The target is the bacterial co-chaperonin GroES.

Target sequence: MATATKSDSTTNLKLKPLADRVVCQRDEAEETTAGGIVLPDSAKEKVNRARVIAVGPGKRDDNGTVHPLSVRPGDHVLLNKYGGDEFEVDALKYTIVKESDILAVIEN

Starting minibinder: SEEDIEDFKELYDELEELEGNGPTKKTYAFYGAMFLSLYRDAIGDPEAYAEYKAKIAAADGKSYSELIADLKADAEEVIEILEAALNQ

Predicted starting complex, target first:
């Protein structure tokens, strides 16, 4: 090997949450009602739907056995509206939630 | 609970490894949010949570190695609190 490069040509930084935590990215808020009425920006609420980005190893029981999470990266899920801790990287917002705050997996 | 203690010990270990391996803005933001998520579930004191969140967000004037060391110290403090509660 001639040289090891330190370049950021592979800029993907893998983020693996701990325990039963899941990193999600919320879907964009709806701009209109079901009847087609355009909502003002001040009336928009956080969307409960999110895309799973990364998952933790799972919850450890009293025997030390790790129970893997039921969700996988790429899944579409419904979140508890009030849960999660947000962080921002490169102007993109992510949310860390507990698995128990995932209400459902949205299937095709 | 003992599970919460183990979670914070694992966080501490990951922060210790990161501290020596070139932490970045991205890794600090992620582990800061992870700390807050675990803290909210384990203790959840609203005043302390807000103080931790503000401290993590401020970040000014320190290298990311120093910031990770601070977060590691915060995790250790929470472990001490949780262990003291278990001795009740």
């Amino acid at each position: 090997m001639a040289t090891a490069t330190k370049s950021d040509s592979t800029t993907n930084l893998k983020l693996k949450p701990l325990a039963d935590r899941v990193v999600c990215q919320r879907d964009e808020a709806e701009e209109t009602t079901a009847g087609g009425i355009v909502l003002p920006d001040s009336a928009k609420e956080k969307v409960n739907r999110a895309r799973v980005i990364a998952v933790g190893p799972g919850k450890r029981d009293d025997n030390g056995t790790v129970h893997p999470l039921s969700v996988r990266p790429g899944d579409h899920v419904l979140l508890n509206k009030y849960g999660g801790d947000e962080f921002e990287v490169d102007a993109l917002k992510y949310t860390i939630v507990k698995e128990s705050d995932i209400l459902a997996v949205i299937e095709n | 609970s003992e599970e919460d203690i183990e979670d914070f010990k694992e966080l501490y270990d990951e922060l210790e490894e990161l501290e020596g391996n070139g932490p970045t803005k991205k890794t600090y933001a992620f582990y800061g949010a992870m700390f807050l998520s675990l803290y909210r579930d384990a203790i959840g004191d609203p005043e302390a949570y807000a103080e931790y969140k503000a401290k993590i967000a401020a970040a000014d004037g320190k290298s990311y190695s120093e910031l990770i060391a601070d977060l590691k110290a915060d995790a250790e403090e929470v472990i001490e609190i949780l262990e003291a509660a278990l001795n009740q």

Everything said here about structures and binding comes from computational prediction, not from measurement.

The first mutant, Asp41Met, replaced an aspartate in the binder's second helix that lay against the target's Lys98 and formed a salt bridge with it. In this model, the mutation appeared to leave the binder much worse at binding GroES. The mutant could not be placed on the target reliably, so its contacts were unknown. Methionine has no charge to offer a lysine, and losing the salt bridge was the likely cause. The starting design remained the template, the best design so far and the basis for the next mutant.

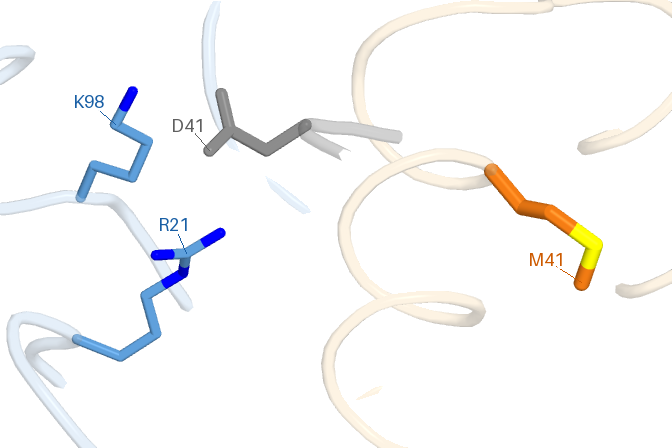
Asp41Met, laid onto the starting pose, near the target's Arg21 and Lys98, with the old side chain in gray, the new one in orange and target residues in blue. In every panel, a dashed line is a polar contact in that particular model; the discussion ignores those that don't recur across predictions.

Glu14Val+Thr27Ile changed a first-helix residue touching the target's Leu18 and a second-helix residue touching its Leu13. In terms of predicted binding, the pair put the binder on par with the template and was not kept. Neither new side chain held a steady contact. The original contacts were probably peripheral, and extra hydrophobicity offered nothing without a surface to rest on.

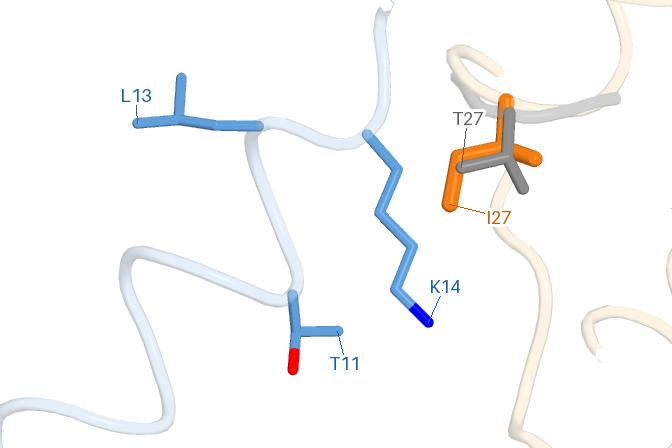
Thr27Ile beside the target's Thr11, Leu13 and Lys14.

Ser37Asp altered a second-helix serine that hydrogen-bonded to the target's Arg21 through both backbone and side chain. Relative to the template, it made the design a poorer predicted binder. The aspartate formed a salt bridge with Arg21, as did the binder's Asp41, but it also pressed against the target's Ile96 and Asp85. Crowding and repulsion from Asp85 probably outweighed the new attraction.

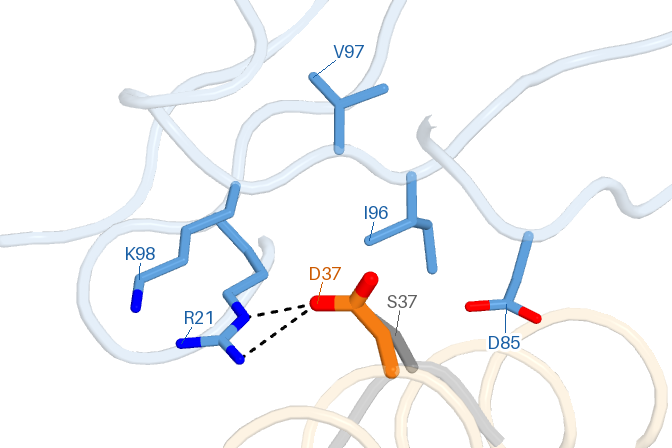
Ser37Asp among the target's Arg21, Asp85, Ile96, Val97 and Lys98.

Glu6Ala+Lys26Glu removed a first-helix glutamate that grazed the target's Arg60, along with a second-helix lysine that touched its Val89 and paired with its Asp90. In the model, the binder appeared no better or worse at binding, and the template stood. Ala6 had no lasting contact, while Glu26 still reached Val89 but now faced the like charge of Asp90. Tolerance of this reversal suggested that the original salt bridge mattered little, perhaps because water screened it.

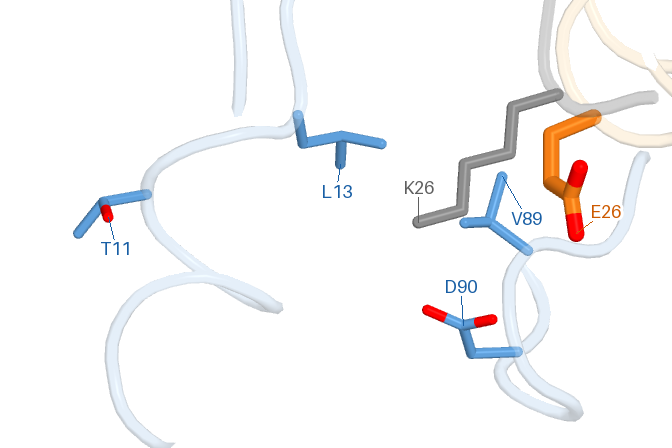
Lys26Glu with the target's Thr11, Leu13, Val89 and Asp90.

Ala33Asp+Ser37Ala changed a second-helix alanine nestled against the target's Phe87 and Ile96, and removed the serine hydroxyl that bonded to Arg21. For binding, the predictions ranked this mutant far below the template. No dependable arrangement of the complex emerged. Burying a carboxylate against hydrophobic side chains is costly, and so can be the loss of a hydrogen bond, but the two effects could not be separated.

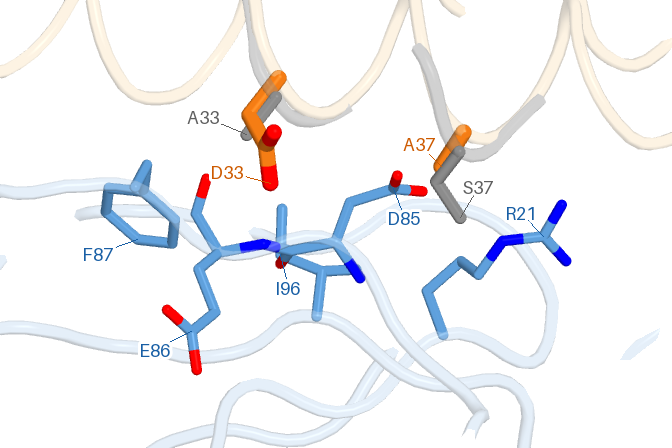
Ala33Asp+Ser37Ala near the target's Arg21, Asp85, Glu86, Phe87 and Ile96.

Glu3Ala shortened a first-helix residue that only brushed the target's Lys59 and Arg60. Compared with the template, the result was an equivalent binder by prediction and was not adopted. Ala3 stayed in faint contact with Arg60, while the binder's Glu6 settled against that arginine and its Glu14 left Leu18. The glutamate at position 3 seemed to contribute little in this design.

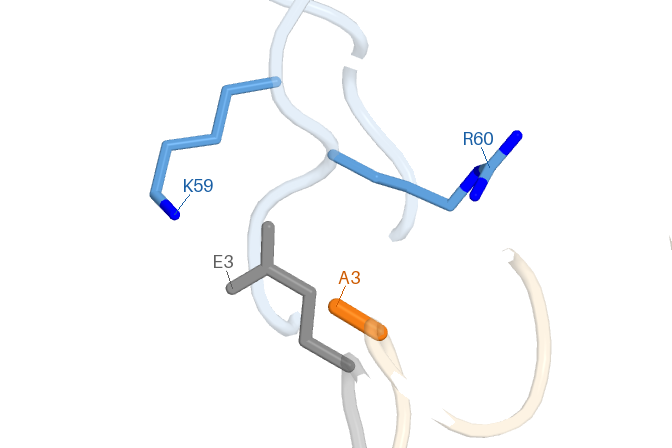
Glu3Ala beside the target's Lys59 and Arg60.

Leu11Trp+Phe30Tyr enlarged two hydrophobic residues. Leu11, in the first helix, rested on the target's Leu18, and Phe30, in the second, lay among its Leu15, Lys16, Pro17, Phe87 and Ile96. The modelled binder appeared worse at binding than the template. Trp11 kept Leu18, but Tyr30 lost Lys16 and Pro17, and the binder's Glu14 and Met34 both lost Leu18. The bulkier indole or the added hydroxyl may have disturbed a close fit, though neither could be blamed alone.

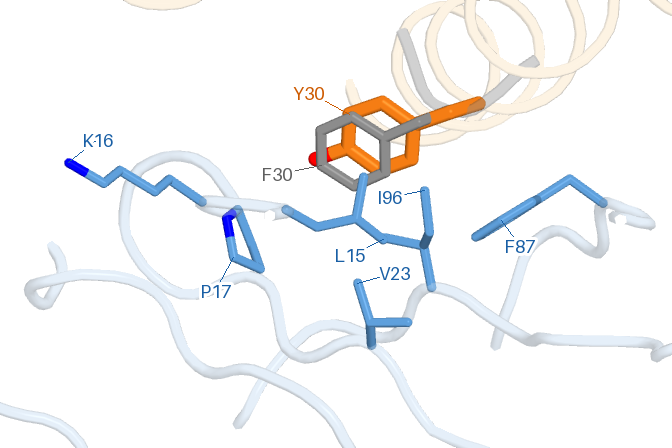
Phe30Tyr among the target's Leu15, Lys16, Pro17, Val23, Phe87 and Ile96.

Glu6Gln+Ser37His neutralized the glutamate at the fringe of the target's Arg60 and put a ring in place of the serine bonded to Arg21. In terms of expected binding, this made the binder inferior to the template. Gln6 made no steady contact. His37 hydrogen-bonded to Arg21 and Asp85 and reached Ile96 and Val97, and the binder's Asp7 and Asp41 gained salt bridges to Arg21. However, its Met34 no longer lay against Arg21, nor Asp41 against Lys98. Since position 6 had earlier tolerated alanine, the likelier problem was histidine displacing its neighbors.

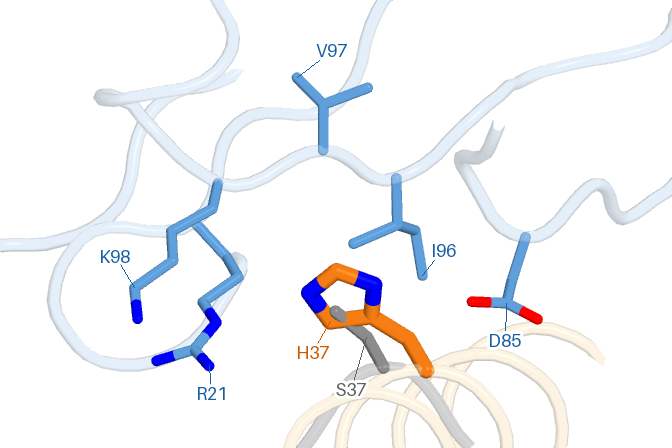
Ser37His with the target's Arg21, Asp85, Ile96, Val97 and Lys98.

Thr27Asp placed a charge where the binder's threonine had touched the target's Leu13. Relative to the template, it gave an equivalent predicted binder and was set aside. Asp27 made no persistent contact, and the binder also lost the contact of Glu14 with Leu18 and the salt bridge from Lys26 to Asp90. With both isoleucine and aspartate tolerated, position 27 seemed to lie outside the important surface.

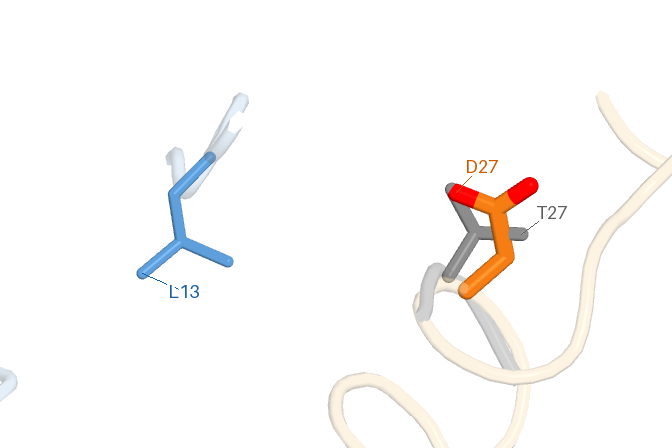
Thr27Asp next to the target's Leu13.

Ala85Glu changed a residue in the binder's fourth helix that had no steady contact with GroES. In this model, the mutation appeared to leave the binder better at binding, and the mutant became the template. Glu85 did not engage the target either. Elsewhere, the binder's Lys26 gained Leu15 and lost its salt bridge to Asp90, Glu14 left Leu18, and Phe30 left Lys16. These shifts did not explain the gain.

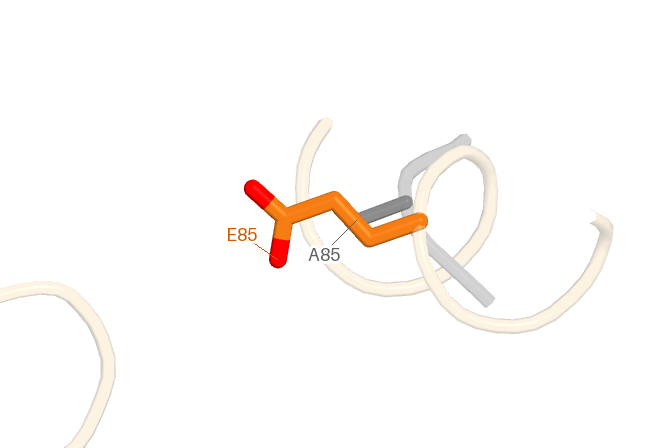
Ala85Glu in the binder, with no target residue close enough to be drawn.

Asp4Tyr+Asp7Tyr, made on this new template, replaced two first-helix aspartates. Asp4 had no stable contact, and Asp7 just skimmed the target's Leu18 and Ala19. For predicted binding, the pair made the binder superior to the template, and both mutations were carried forward with Ala85Glu. Tyr4 hydrogen-bonded to the target's Arg21, while Tyr7 lay against Ala19 and Arg60 and hydrogen-bonded to the Arg60 backbone. The binder's Glu6 also gained Arg60 and its Asp41 paired with Arg21, although Glu10 lost Leu18. Tyrosine offers a long reach, a flat ring and a hydroxyl, which probably let this helix engage surface that the aspartates had missed. Each tyrosine's share was unknown.

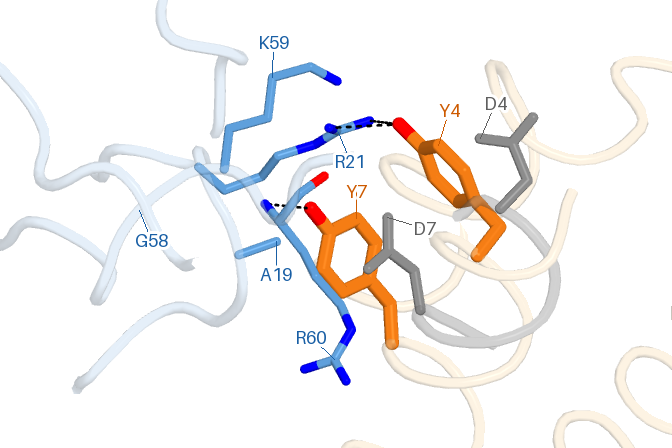
Asp4Tyr+Asp7Tyr with the target's Ala19, Arg21, Gly58, Lys59 and Arg60.

Leu11Val+Ala33Leu shrank the residue resting on the target's Leu18 and enlarged the one facing Phe87 and Ile96. Against the updated template, the mutant was predicted to be a much poorer binder. Val11 hardly reached Leu18. Leu33 spread across the target's Asp85, Glu86, Phe87, Tyr94, Thr95 and Ile96, while the binder's Ala29 lost Phe87. Leucine may have wedged the helix away from the target's strands despite touching more of them, and the shorter valine could have added to the loss.

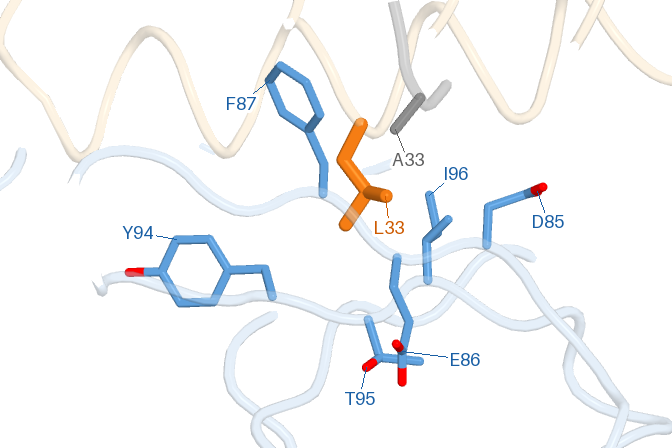
Ala33Leu against the target's Asp85, Glu86, Phe87, Tyr94, Thr95 and Ile96.

Ser37Glu returned to the serine, which in this template bonded to the target's Arg21 and, through its backbone, also to Asp85. In the model, the binder appeared far worse at binding. Glu37 kept the backbone bonds and formed a salt bridge with Arg21, but its charge sat near the target's Asp85 and Asp101. The binder's Glu6 lost Arg60, and its Ala29 lost Phe87. Together with the aspartate and histidine mutants, this suggested a cramped site that suited a small, neutral side chain.

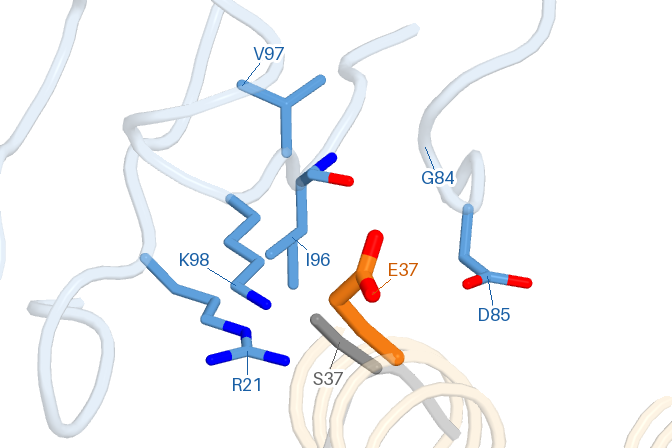
Ser37Glu among the target's Arg21, Gly84, Asp85, Ile96, Val97 and Lys98.

Met34Gln replaced a second-helix methionine that lay against the target's Pro17, Leu18, Arg21 and Ile96. In terms of computed binding, it made the binder greatly inferior to the template. Gln34 retained only Pro17 and Ile96. Glutamine is close to methionine in size, but its amide needs hydrogen-bond partners, which this largely nonpolar patch probably could not supply.

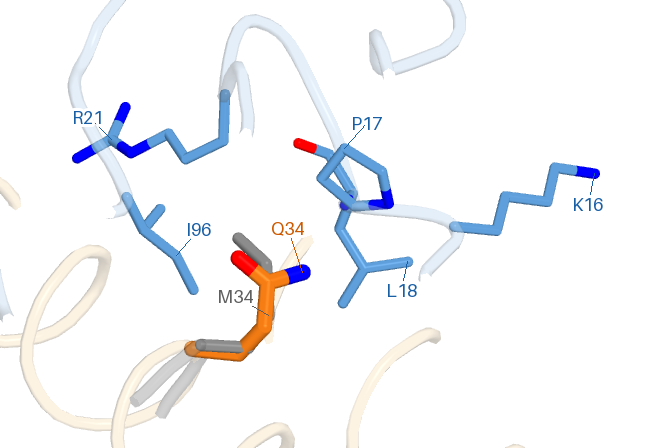
Met34Gln with the target's Lys16, Pro17, Leu18, Arg21 and Ile96.

Phe30Val removed the binder's ring from its place among the target's Leu15, Lys16, Pro17, Phe87 and Ile96. Relative to the template, this made a far weaker predicted binder. Val30 touched Leu15, Val23 and Tyr94, and the binder shifted on the target, pulling its Glu6 and Tyr7 away from Arg60. Valine was presumably too small to fill the site. Taken with the earlier tyrosine mutant, this pointed to a need for a large, wholly nonpolar side chain.

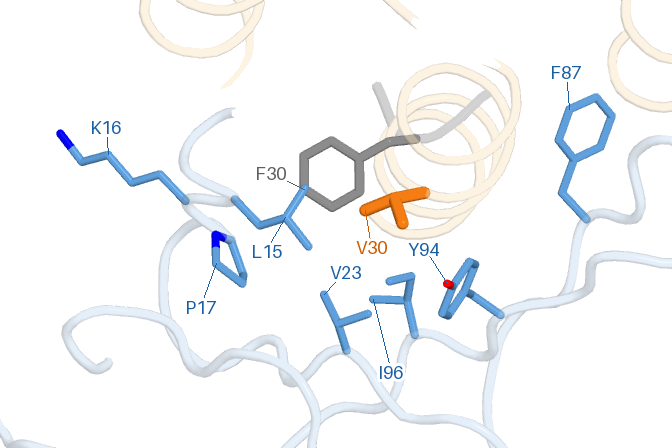
Phe30Val among the target's Leu15, Lys16, Pro17, Val23, Phe87, Tyr94 and Ile96.

Glu6Arg+Leu38Gln changed the glutamate now lying against the target's Arg60 and a second-helix leucine in marginal contact with its Leu18, Ala19 and Arg21. The modelled binder appeared worse at binding than the template. Arg6 hydrogen-bonded to the Arg60 backbone but brought two positive charges together, and the binder's Tyr7 lost its hold on Arg60. Gln38 remained at the margin. Repulsion and the displacement of Tyr7 were plausible causes, although the loss of the leucine may have contributed.

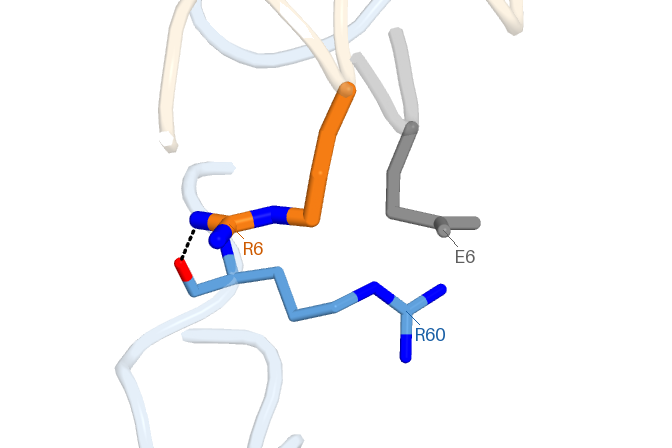
Glu6Arg beside the target's Arg60.

Leu11Arg+Asn21Asp altered the leucine touching the target's Leu18 and a binder loop residue with no regular target contact. For binding, the predictions put this mutant far below the template. Its position on GroES was too uncertain to assign contacts. A long, charged side chain at a hydrophobic contact was the more obvious suspect, but the loop mutation was never tested separately.

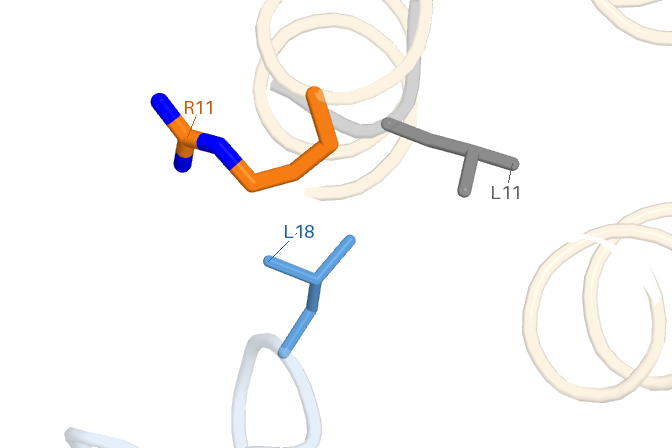
Leu11Arg, laid onto the template's pose, next to the target's Leu18.

The best design overall was Asp4Tyr+Asp7Tyr+Ala85Glu. It was predicted to bind far better than the starting design, and its interface was modelled with confidence.

Final sequence: SEEYIEYFKELYDELEELEGNGPTKKTYAFYGAMFLSLYRDAIGDPEAYAEYKAKIAAADGKSYSELIADLKADAEEVIEILEAELNQ

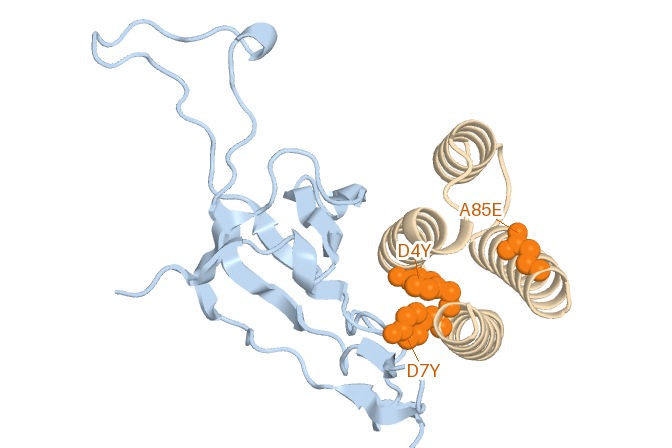
The final complex, with GroES in pale blue, the binder in pale orange and side chains that differ from the start as orange spheres.

The predictions favored a binder whose second helix fitted closely against the hydrophobic surface formed by the target's Leu15, Pro17, Leu18, Phe87 and Ile96. This called for phenylalanine at binder position 30 and nonpolar methionine at 34. Alanine at 33 and leucine at 11 also looked worth keeping, although both were only changed in pairs. Beside this patch, the models preferred a small, neutral serine at 37, between the target's Arg21 and Asp85, and an aspartate at 41 to pair with Lys98 and Arg21. The binder's Arg40 and Tyr49 also engaged Asp85 but were never varied.

On the first helix, the predictions favored the tyrosine pair at 4 and 7, reaching the target's Arg21, Ala19 and Arg60. Glutamate at binder position 85 helped for reasons the contacts did not reveal, while positions 3, 14, 26 and 27 tolerated the changes tried. The models argued against polar or charged groups in the hydrophobic patch, a small residue at 30, acid at 37 and, less certainly, bulk at 33 or 37 and positive charge beside the target's Arg60.